User: What is the target, and where is the site?

Model: It is a bacterial ubiquitin Mut7-C domain-containing protein, possibly just one domain of it. The site spans helices, strands and loops, with both basic and hydrophobic side chains. All structures and binding effects here are computed, not measured.

User: Here is the target: MRVQVRLHASLRKYLPPDALDDTVVVELKPGATVADAIAALRIPPNHAKIAVVDGKQSDLEAPLEEGQQLSLFPPLAGGC

The starting antibody Fv is: VH: EVQLVESGGGLIQPGGSLRLSCVVSGFTVSKKYMSWIRQAPGKGLEWVSVIFTGGTTFYADSVKGRFTISRDSSQNTLYLQMNSLRAEDTAVYYCARDDKALDAWGQGTLVTVSS VL: DIQMTQSPSPLSASVGDRVTITCQASQDISIDLNWYQQKPGKAPKLLIHDADNLHAGVPSRFSGSGSGTDFTFTISSLQPEDIATYYCQQDFAIPFTFGGGTKVEIK

In silico complex, binder last:
């Protein structure tokens, strides 16, 4: 399945050099999760902690579906 | 030429509400991250809020639930709605564009919260 | 929150001196550290982004270095117009916190 991933803030350093609008299409196995997309982009797990899928905040363990738009944000700091 | 101009600051009593505006030119407000940063008199800089290009927002804990960042692309304007104002909210408020970092700032608008 | 500790504060130096300001993060922030200059009565101005990248139009006497938790900002030869307060800021994690600032004065 194919998912559009937009990287925000300090996560933009993980974009390929030819990315448009801070967005990359990621090919994933059926049933893959948000965490699988993060790993596929080689983003360290401690750097991408907030996910928005099709405009709704999502858990990192949530499964993705074909054609969804995933936005990733840096973590909330400070242990809360 | 990039310009950011804040307005809407003033004197307000505790518990009051105020809306700050930041009119931008030289870029489209919705195509860059936009932030509010404040500076209490004689103090350092404090990050307040950000709105990302997709519309997702985040807030400092000290203002969560009281402040709302928003924008209007048709007027190329960023807003900060401030409710339930407290004396500790007294500061100069800057709007800023985030392009790799906060690379363009307005002149600031003073908000004074005092009885 | 990631705490950003700047030192020294304040700092007095002579024109022509090499000035060094440090910024320490309470956790690893990779290279996600920016430096700003603020002159009295003015808005801050970006000098350096991502630890060591000089922003366009910034004089080459300004530089930055570091990664992880320890970062350094340097003015190679202090000029009279460099009297200002300097702030570091991390943008690794939300909230994007600033250091307390370092006021640079001519002695």
């Amino acid at each position: 399945m194919r998912v559009q991933v937009r990287l925000h803030a300090s996560l933009r350093k993980y974009l390929p050099p030819d990315a448009l609008d801070d967005t990359v299409v990621v090919e994933l196995k059926p049933g893959a999760t948000v965490a699988d997309a993060i790993a596929a982009l080689r983003i360290p797990p401690n750097h991408a902690k907030i996910a928005v899928v099709d405009g709704k905040q999502s858990d990192l363990e949530a499964p993705l579906e074909e054609g969804q738009q995933l936005s990733l944000f840096p973590p909330l700091a400070g242990g809360c | 030429e990039v310009q950011l101009v804040e307005s809407g600051g003033g004197l307000i009593q505790p518990g009051g509400s105020l809306r700050l505006s930041c009119v931008v030119s030289g870029f489209t407000v919705s195509k860059k991250y936009m932030s509010w940063i404040r500076q209490a008199p004689g103090k350092g800089l404090e990050w307040v809020s950000v709105i990302f290009t997709g519309g997702t927002t985040f807030y400092a804990d000290s203002v969560k639930g009281r402040f709302t960042i928003s924008r209007d692309s048709s007027q190329n304007t960023l807003y900060l709605q401030m409710n339930s104002l407290r004396a500790e909210d007294t500061a100069v408020y800057y709007c800023a564009r985030d392009d790799k970092a906060l690379d363009a700032w307005g002149q600031g608008t003073l908000v004074t919260v005092s009885s | 929150d990631i705490q950003m500790t700047q030192s020294p504060s304040p700092l007095s130096a002579s024109v022509g001196d090499r000035v060094t300001i440090t910024c320490q993060a309470s956790q690893d922030i990779s290279i996600d550290l920016n430096w700003y200059q603020q002159k009295p009565g003015k808005a801050p101005k970006l000098l350096i982004h991502d630890a060591d990248n000089l922003h366009a139009g910034v004089p080459s006497r300004f530089s930055g270095s570091g990664s992880g938790t320890d970062f350094t900002f340097t003015i190679s030869s202090l000029q009279p117009e460099d009297i200002a307060t300097y702030y570091c800021q991390q943008d690794f994690a939300i909230p994007f916190t600033f250091g307390g600032g370092t006021k640079v004065e001519i002695k």

Numbering is sequential along each chain. H: marks the heavy chain, L: the light chain, and target residues have no prefix.

In CDR-H1, H:Tyr33 hydrogen-bonds to His8 and Ala9 and lies against Arg12. In CDR-L3, L:Phe92 contacts Ser10 and His47. True or false: H:Tyr33 to Asp with L:Phe92 to His strengthens predicted binding.

Model: True, predicted binding improves greatly, making this the baseline. H:Asp33 keeps the hydrogen bonds and adds a salt bridge to Arg12, while L:His92 retains only His47. L:Asp50 also pairs with Lys13. Charge pairing probably helps, though neither mutation is isolated.

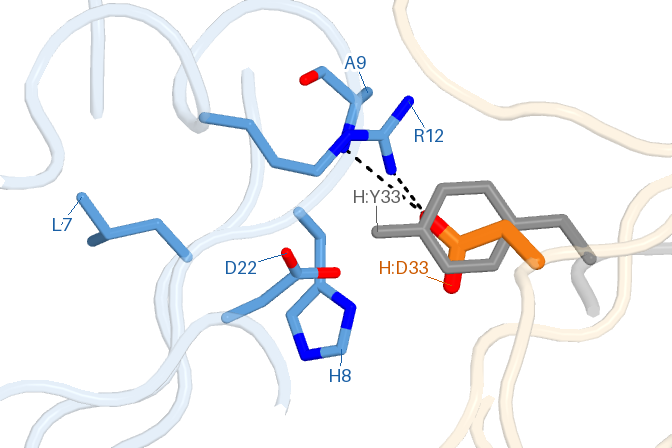
H:Tyr33 to Asp near His8, Ala9 and Arg12, with the old side chain gray, the new one orange and target residues blue. In every panel, a dashed line is a polar contact in that particular model; the description keeps to bonds found in a majority of the models.

User: In CDR-L1, L:Ser30 grazes His47 and L:Leu33 has no steady contact. Could L:Ser30 to Asp with L:Leu33 to Val boost affinity?

Model: Yes, a boost is predicted, and both carry forward. L:Asp30 bridges to Lys13 and rests against His47, while L:Val33 stays off the target. The new charge pair plausibly helps, although H:Asp33 loses its own.

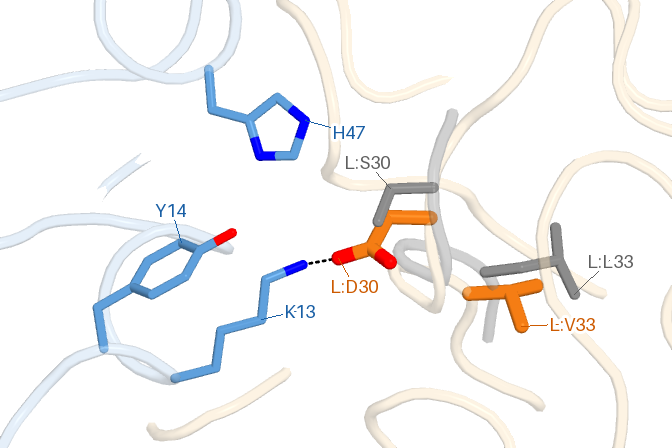
L:Ser30 to Asp and L:Leu33 to Val, with Lys13, Tyr14 and His47.

User: H:Asp99 in CDR-H3 only brushes Arg12. Does H:Asp99 to Ser compromise binding relative to the baseline?

Model: No, it is a predicted improvement and becomes the baseline. The serine's backbone hydrogen-bonds to Arg12, and the H:Asp33 salt bridge returns. A small, neutral side chain may let this loop settle better.

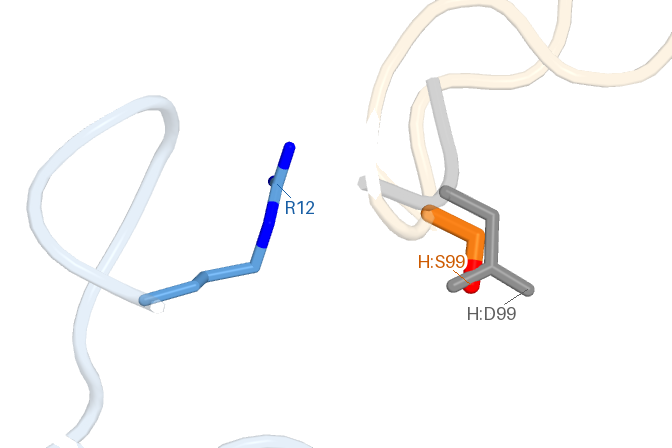
H:Asp99 to Ser beside Arg12.

User: H:Asp98 forms a salt bridge with Arg12, which H:Ser99 also holds. Classify H:Asp98 to Thr with H:Ser99 to Tyr: enhancing, neutral or detrimental?

Model: Strongly detrimental in the prediction. Threonine hardly reaches Arg12 and tyrosine makes no steady contact, so losing both links is the likely cause.

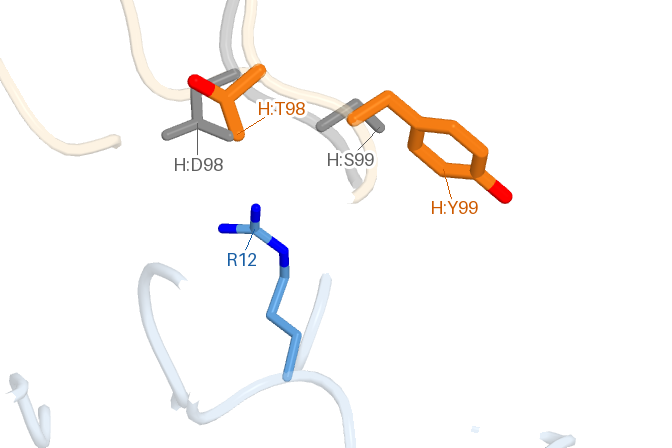
H:Asp98 to Thr and H:Ser99 to Tyr beside Arg12.

User: H:Phe52 in CDR-H2 sits against His8 and Phe73. L:Asp32 touches Ser10 and pairs with Lys13. Would H:Phe52 to Ile with L:Asp32 to Gln hurt the grip?

Model: Yes, it is expected to weaken greatly. Isoleucine keeps both partners, but glutamine keeps only Ser10. The lost salt bridge or the missing aromatic ring could be responsible.

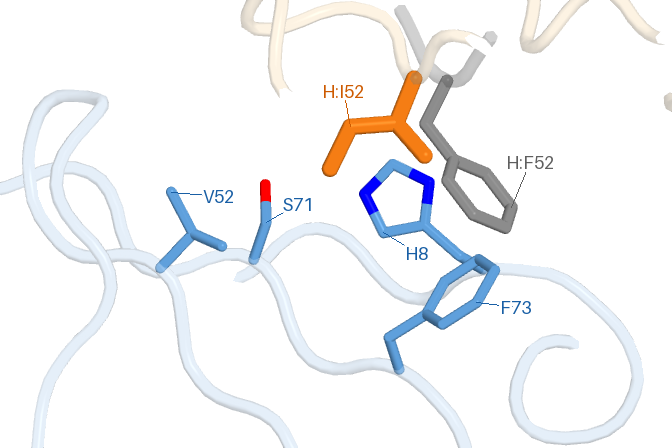
H:Phe52 to Ile near His8, Val52 and Phe73.

User: L:Phe96 in CDR-L3 lies against Ala9 and Pro74, and H:Asp98 pairs with Arg12. True or false: H:Asp98 to Tyr with L:Phe96 to Val strengthens binding.

Model: False; predicted binding is far weaker. No reliable pose emerges, so new contacts are unknown. Removing both a charge and a large hydrophobic ring may be too costly.

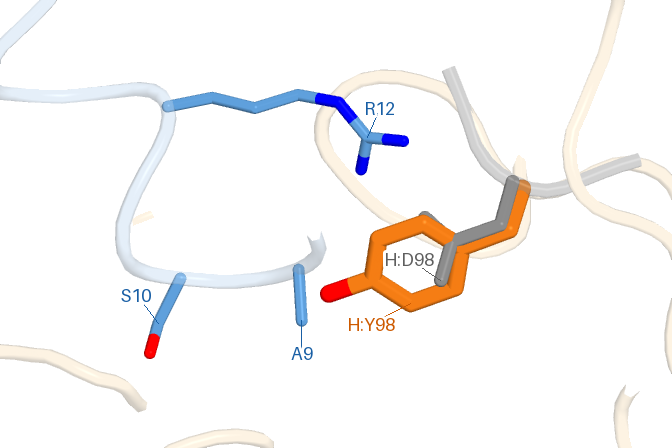
H:Asp98 to Tyr near Ala9, Ser10 and Arg12.

User: H:Ser99 and H:Lys100 both make backbone hydrogen bonds to Arg12. Could H:Ser99 to Asp with H:Lys100 to Arg boost affinity?

Model: No, a reduction is predicted. Both bonds go, and H:Arg100 merely skims the target. H:Asp99 sits near Asp22, suggesting repulsion between like charges.

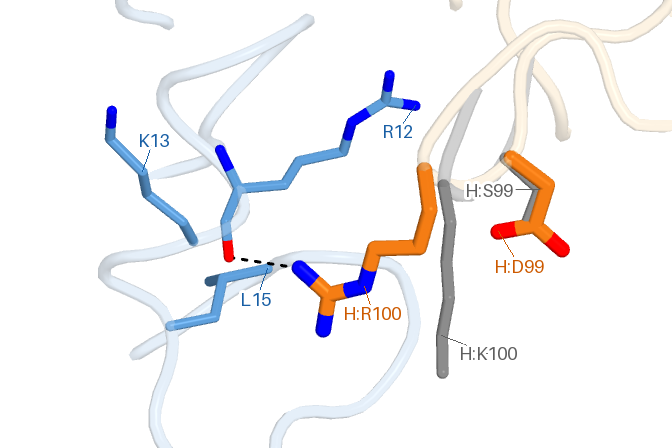
H:Ser99 to Asp and H:Lys100 to Arg near Arg12, Lys13 and Leu15.

User: L:Ile94 makes backbone-to-backbone hydrogen bonds with Pro75 and Ala77 and leans on Leu76. Does L:Ile94 to Val compromise binding?

Model: Yes, severely, according to the prediction. Valine is one carbon smaller yet keeps the same partners, so the contacts don't explain the drop.

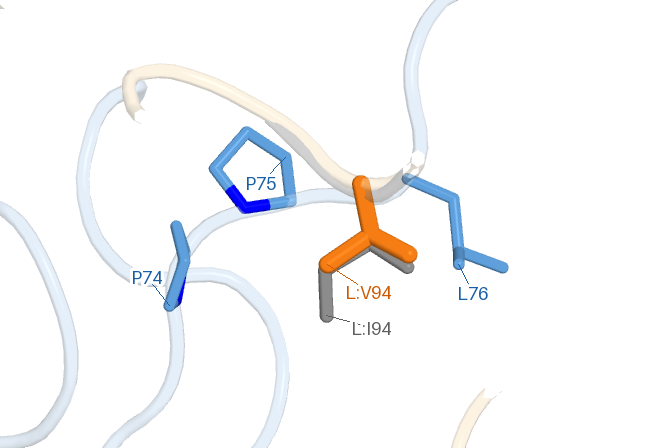
L:Ile94 to Val beside Pro74, Pro75 and Leu76.

User: H:Ser99 and H:Lys100 hold Arg12, L:His92 touches His47, and L:Ala93 meets Pro75 and Ala77. How would you classify H:Ser99 to Gly, H:Lys100 to Asp, L:His92 to Leu and L:Ala93 to Gly together?

Model: As computed, very detrimental. H:Gly99 and L:Leu92 keep their partners, but H:Asp100 loses contact, L:Gly93 nearly does, and L:Asp30's salt bridge disappears. Two glycines may also loosen the loops.

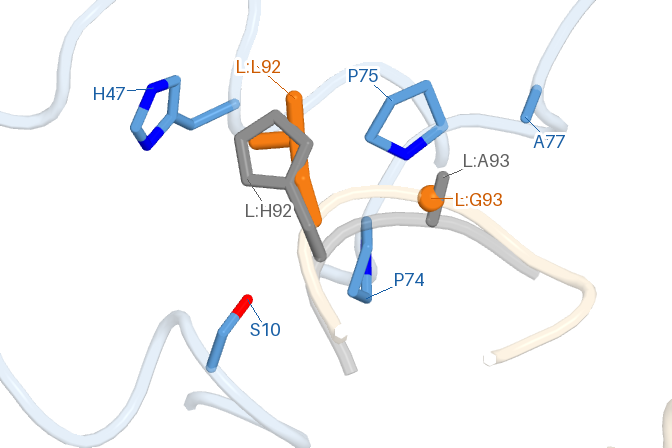
L:His92 to Leu and L:Ala93 to Gly near His47, Pro75 and Ala77.

User: H:Phe58 covers Ile50 and Leu76, while H:Phe52 meets His8 and Phe73. Would H:Phe52 to Trp with H:Phe58 to Gly hurt the grip?

Model: Yes, the modelled grip is much weaker. Tryptophan adds Ala9, but glycine touches nothing steadily and H:Thr56 leaves Phe73. Uncovering this hydrophobic patch probably outweighs any gain.

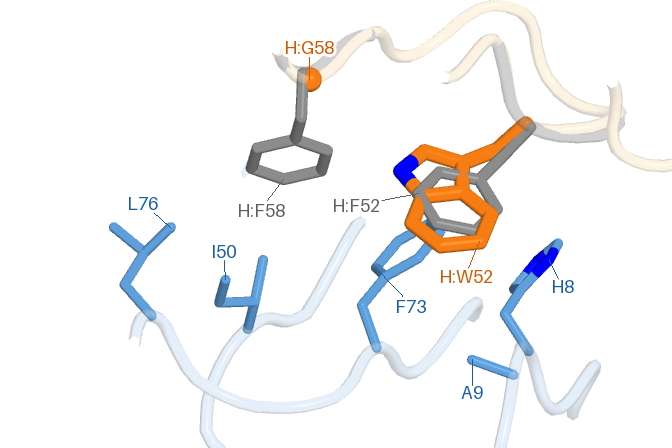
H:Phe52 to Trp and H:Phe58 to Gly near His8, Ile50, Phe73 and Leu76.

User: H:Asp33 engages His8 and Arg12, both those phenylalanines pack on the target, and L:Asp50 in CDR-L2 grazes Lys13. True or false: combining H:Asp33 to Lys, H:Phe52 to His, H:Phe58 to Leu and L:Asp50 to Asn strengthens binding.

Model: False; predicted binding falls sharply, with no dependable pose. Lysine could repel Arg12, but four simultaneous mutations obscure the cause.

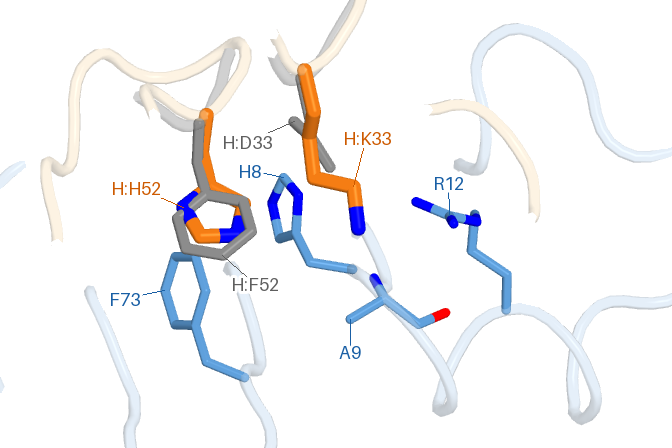
H:Asp33 to Lys and H:Phe52 to His, laid onto the baseline's pose near His8, Arg12 and Phe73.

User: H:Lys32 has no steady contact, H:Thr53 hydrogen-bonds to and rests on Arg6, H:Thr56 touches Phe73, and L:Asp50 grazes Lys13. Could H:Lys32 to Ala, H:Thr53 to Ser, H:Thr56 to Met and L:Asp50 to Glu boost affinity?

Model: Yes, a boost is expected, and all four join the baseline. H:Met56 spans Val52 and Phe73, L:Glu50 lies against Lys13, H:Ser53 keeps the hydrogen bond, and H:Ala32 stays clear. The longer methionine and glutamate may fill the interface better, though neither is tested alone.

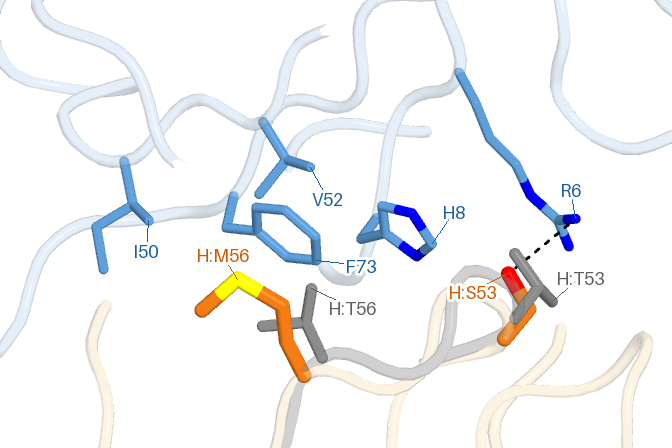
H:Thr53 to Ser and H:Thr56 to Met near Arg6, Val52 and Phe73.

User: H:Phe58 covers Ile50 and Leu76, L:Asp30 engages Lys13 and His47, and L:Ala93 and L:Ile94 line the Pro75 to Ala77 loop. Does combining H:Phe58 to Leu, L:Asp30 to Val, L:Ala93 to Ser and L:Ile94 to Gln compromise binding?

Model: Yes, heavily, in the prediction. Glutamine adds a hydrogen bond to Pro74's backbone, but leucine loses Ile50, serine loses Pro75, and valine loses both partners. Those losses probably dominate.

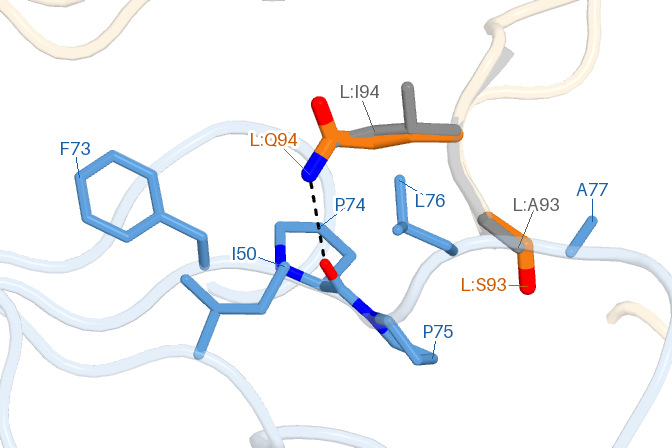
L:Ala93 to Ser and L:Ile94 to Gln near Pro74, Pro75, Leu76 and Ala77.

User: H:Phe52 still meets His8 and Phe73, and H:Asp98 still pairs with Arg12. Is H:Phe52 to Tyr with H:Asp98 to Gly enhancing, neutral or detrimental?

Model: Highly detrimental, as modelled, and the pose is uncertain. Every candidate replacing H:Asp98 fares badly, suggesting its charge matters, though another mutation always accompanies it.

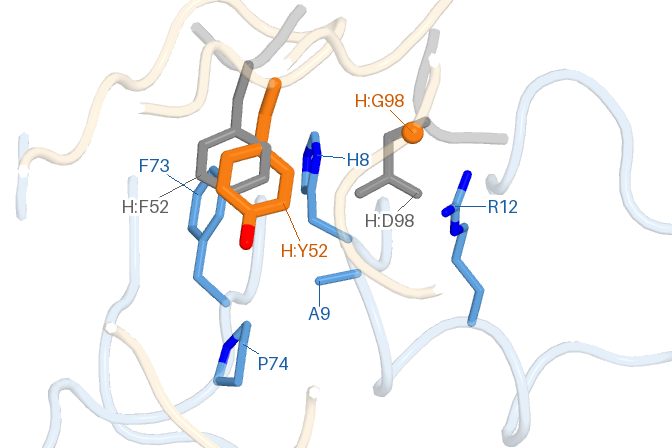
H:Phe52 to Tyr and H:Asp98 to Gly near His8, Arg12 and Phe73.

User: L:Asp30 pairs with Lys13, and both it and L:His92 touch His47. Would reverting L:Asp30 to Ser and L:His92 to Phe hurt the grip?

Model: Yes, predicted binding weakens. Phenylalanine keeps His47, but serine scarcely reaches Lys13, pointing to the lost salt bridge.

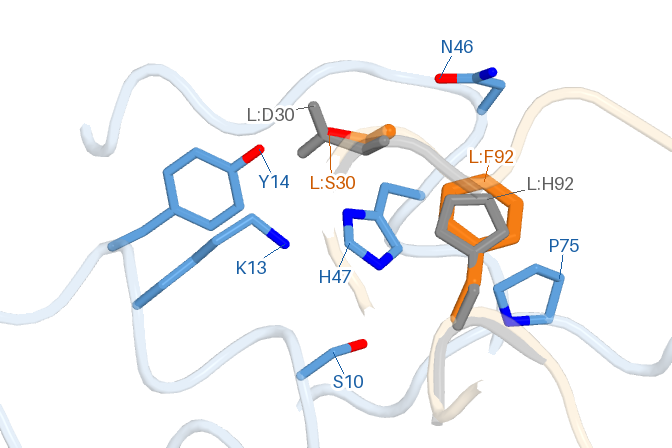
L:Asp30 to Ser and L:His92 to Phe near Lys13, Tyr14 and His47.

User: H:Ser53 bonds to Arg6, H:Ser99 to Arg12 and L:Asp30 to Lys13, while L:Ala93 meets Pro75 and Ala77. True or false: combining H:Ser53 to His, H:Ser99 to Glu, L:Asp30 to Gln and L:Ala93 to Val strengthens binding.

Model: False; computed binding is much weaker. Histidine and glutamate keep their hydrogen bonds, and valine adds Leu76. Glutamine swaps the salt bridge for hydrogen bonds to Lys13 and Tyr14. That swap, or an acid returning to H:99, may outweigh the added contacts.

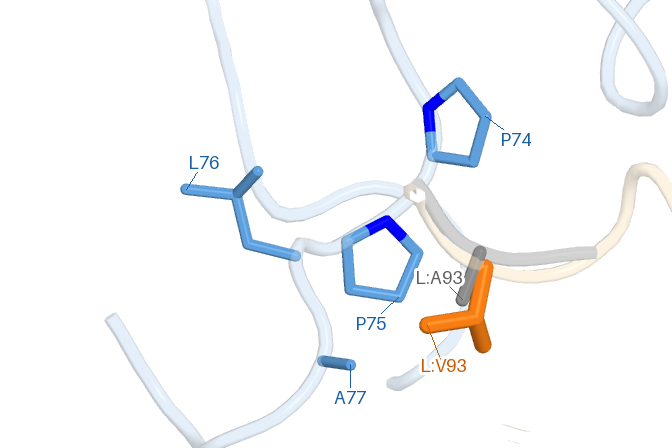
L:Ala93 to Val beside Pro75, Leu76 and Ala77.

User: Which design comes out best?

Model: The candidate that introduces H:Met56 and L:Glu50, with a confidently modelled interface and far better predicted binding than the start.

Its sequence is: VH: EVQLVESGGGLIQPGGSLRLSCVVSGFTVSKADMSWIRQAPGKGLEWVSVIFSGGMTFYADSVKGRFTISRDSSQNTLYLQMNSLRAEDTAVYYCARDSKALDAWGQGTLVTVSS VL: DIQMTQSPSPLSASVGDRVTITCQASQDIDIDVNWYQQKPGKAPKLLIHEADNLHAGVPSRFSGSGSGTDFTFTISSLQPEDIATYYCQQDHAIPFTFGGGTKVEIK

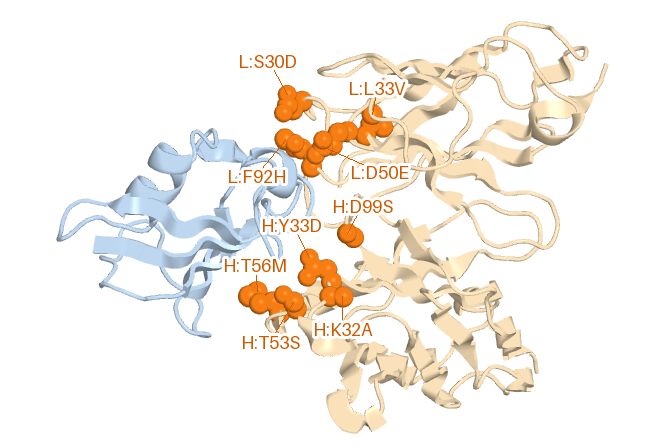
The final complex, with the target pale blue, the binder pale orange and side chains differing from the start as orange spheres.

User: What does this target want from a binder?

Model: The predictions favor acids around its basic helix: H:Asp33 and H:Asp98 for Arg12, and L:Asp30, L:Asp32 and L:Glu50 for Lys13. They favor hydrophobic cover from H:Phe52, H:Met56 and H:Phe58 over Ile50, Val52, Phe73 and Leu76, with L:Phe96 on Ala9 and Pro74. Small residues fit at H:53, H:99 and L:93, and L:His92 meets His47.

They disfavor removing those acids, shrinking the aromatic rings, putting an acid at H:99, or even trimming L:Ile94 to Val. Only the preferences for serine over aspartate at H:99 and isoleucine over valine at L:94 rest on single mutations; the others are inferred from combinations.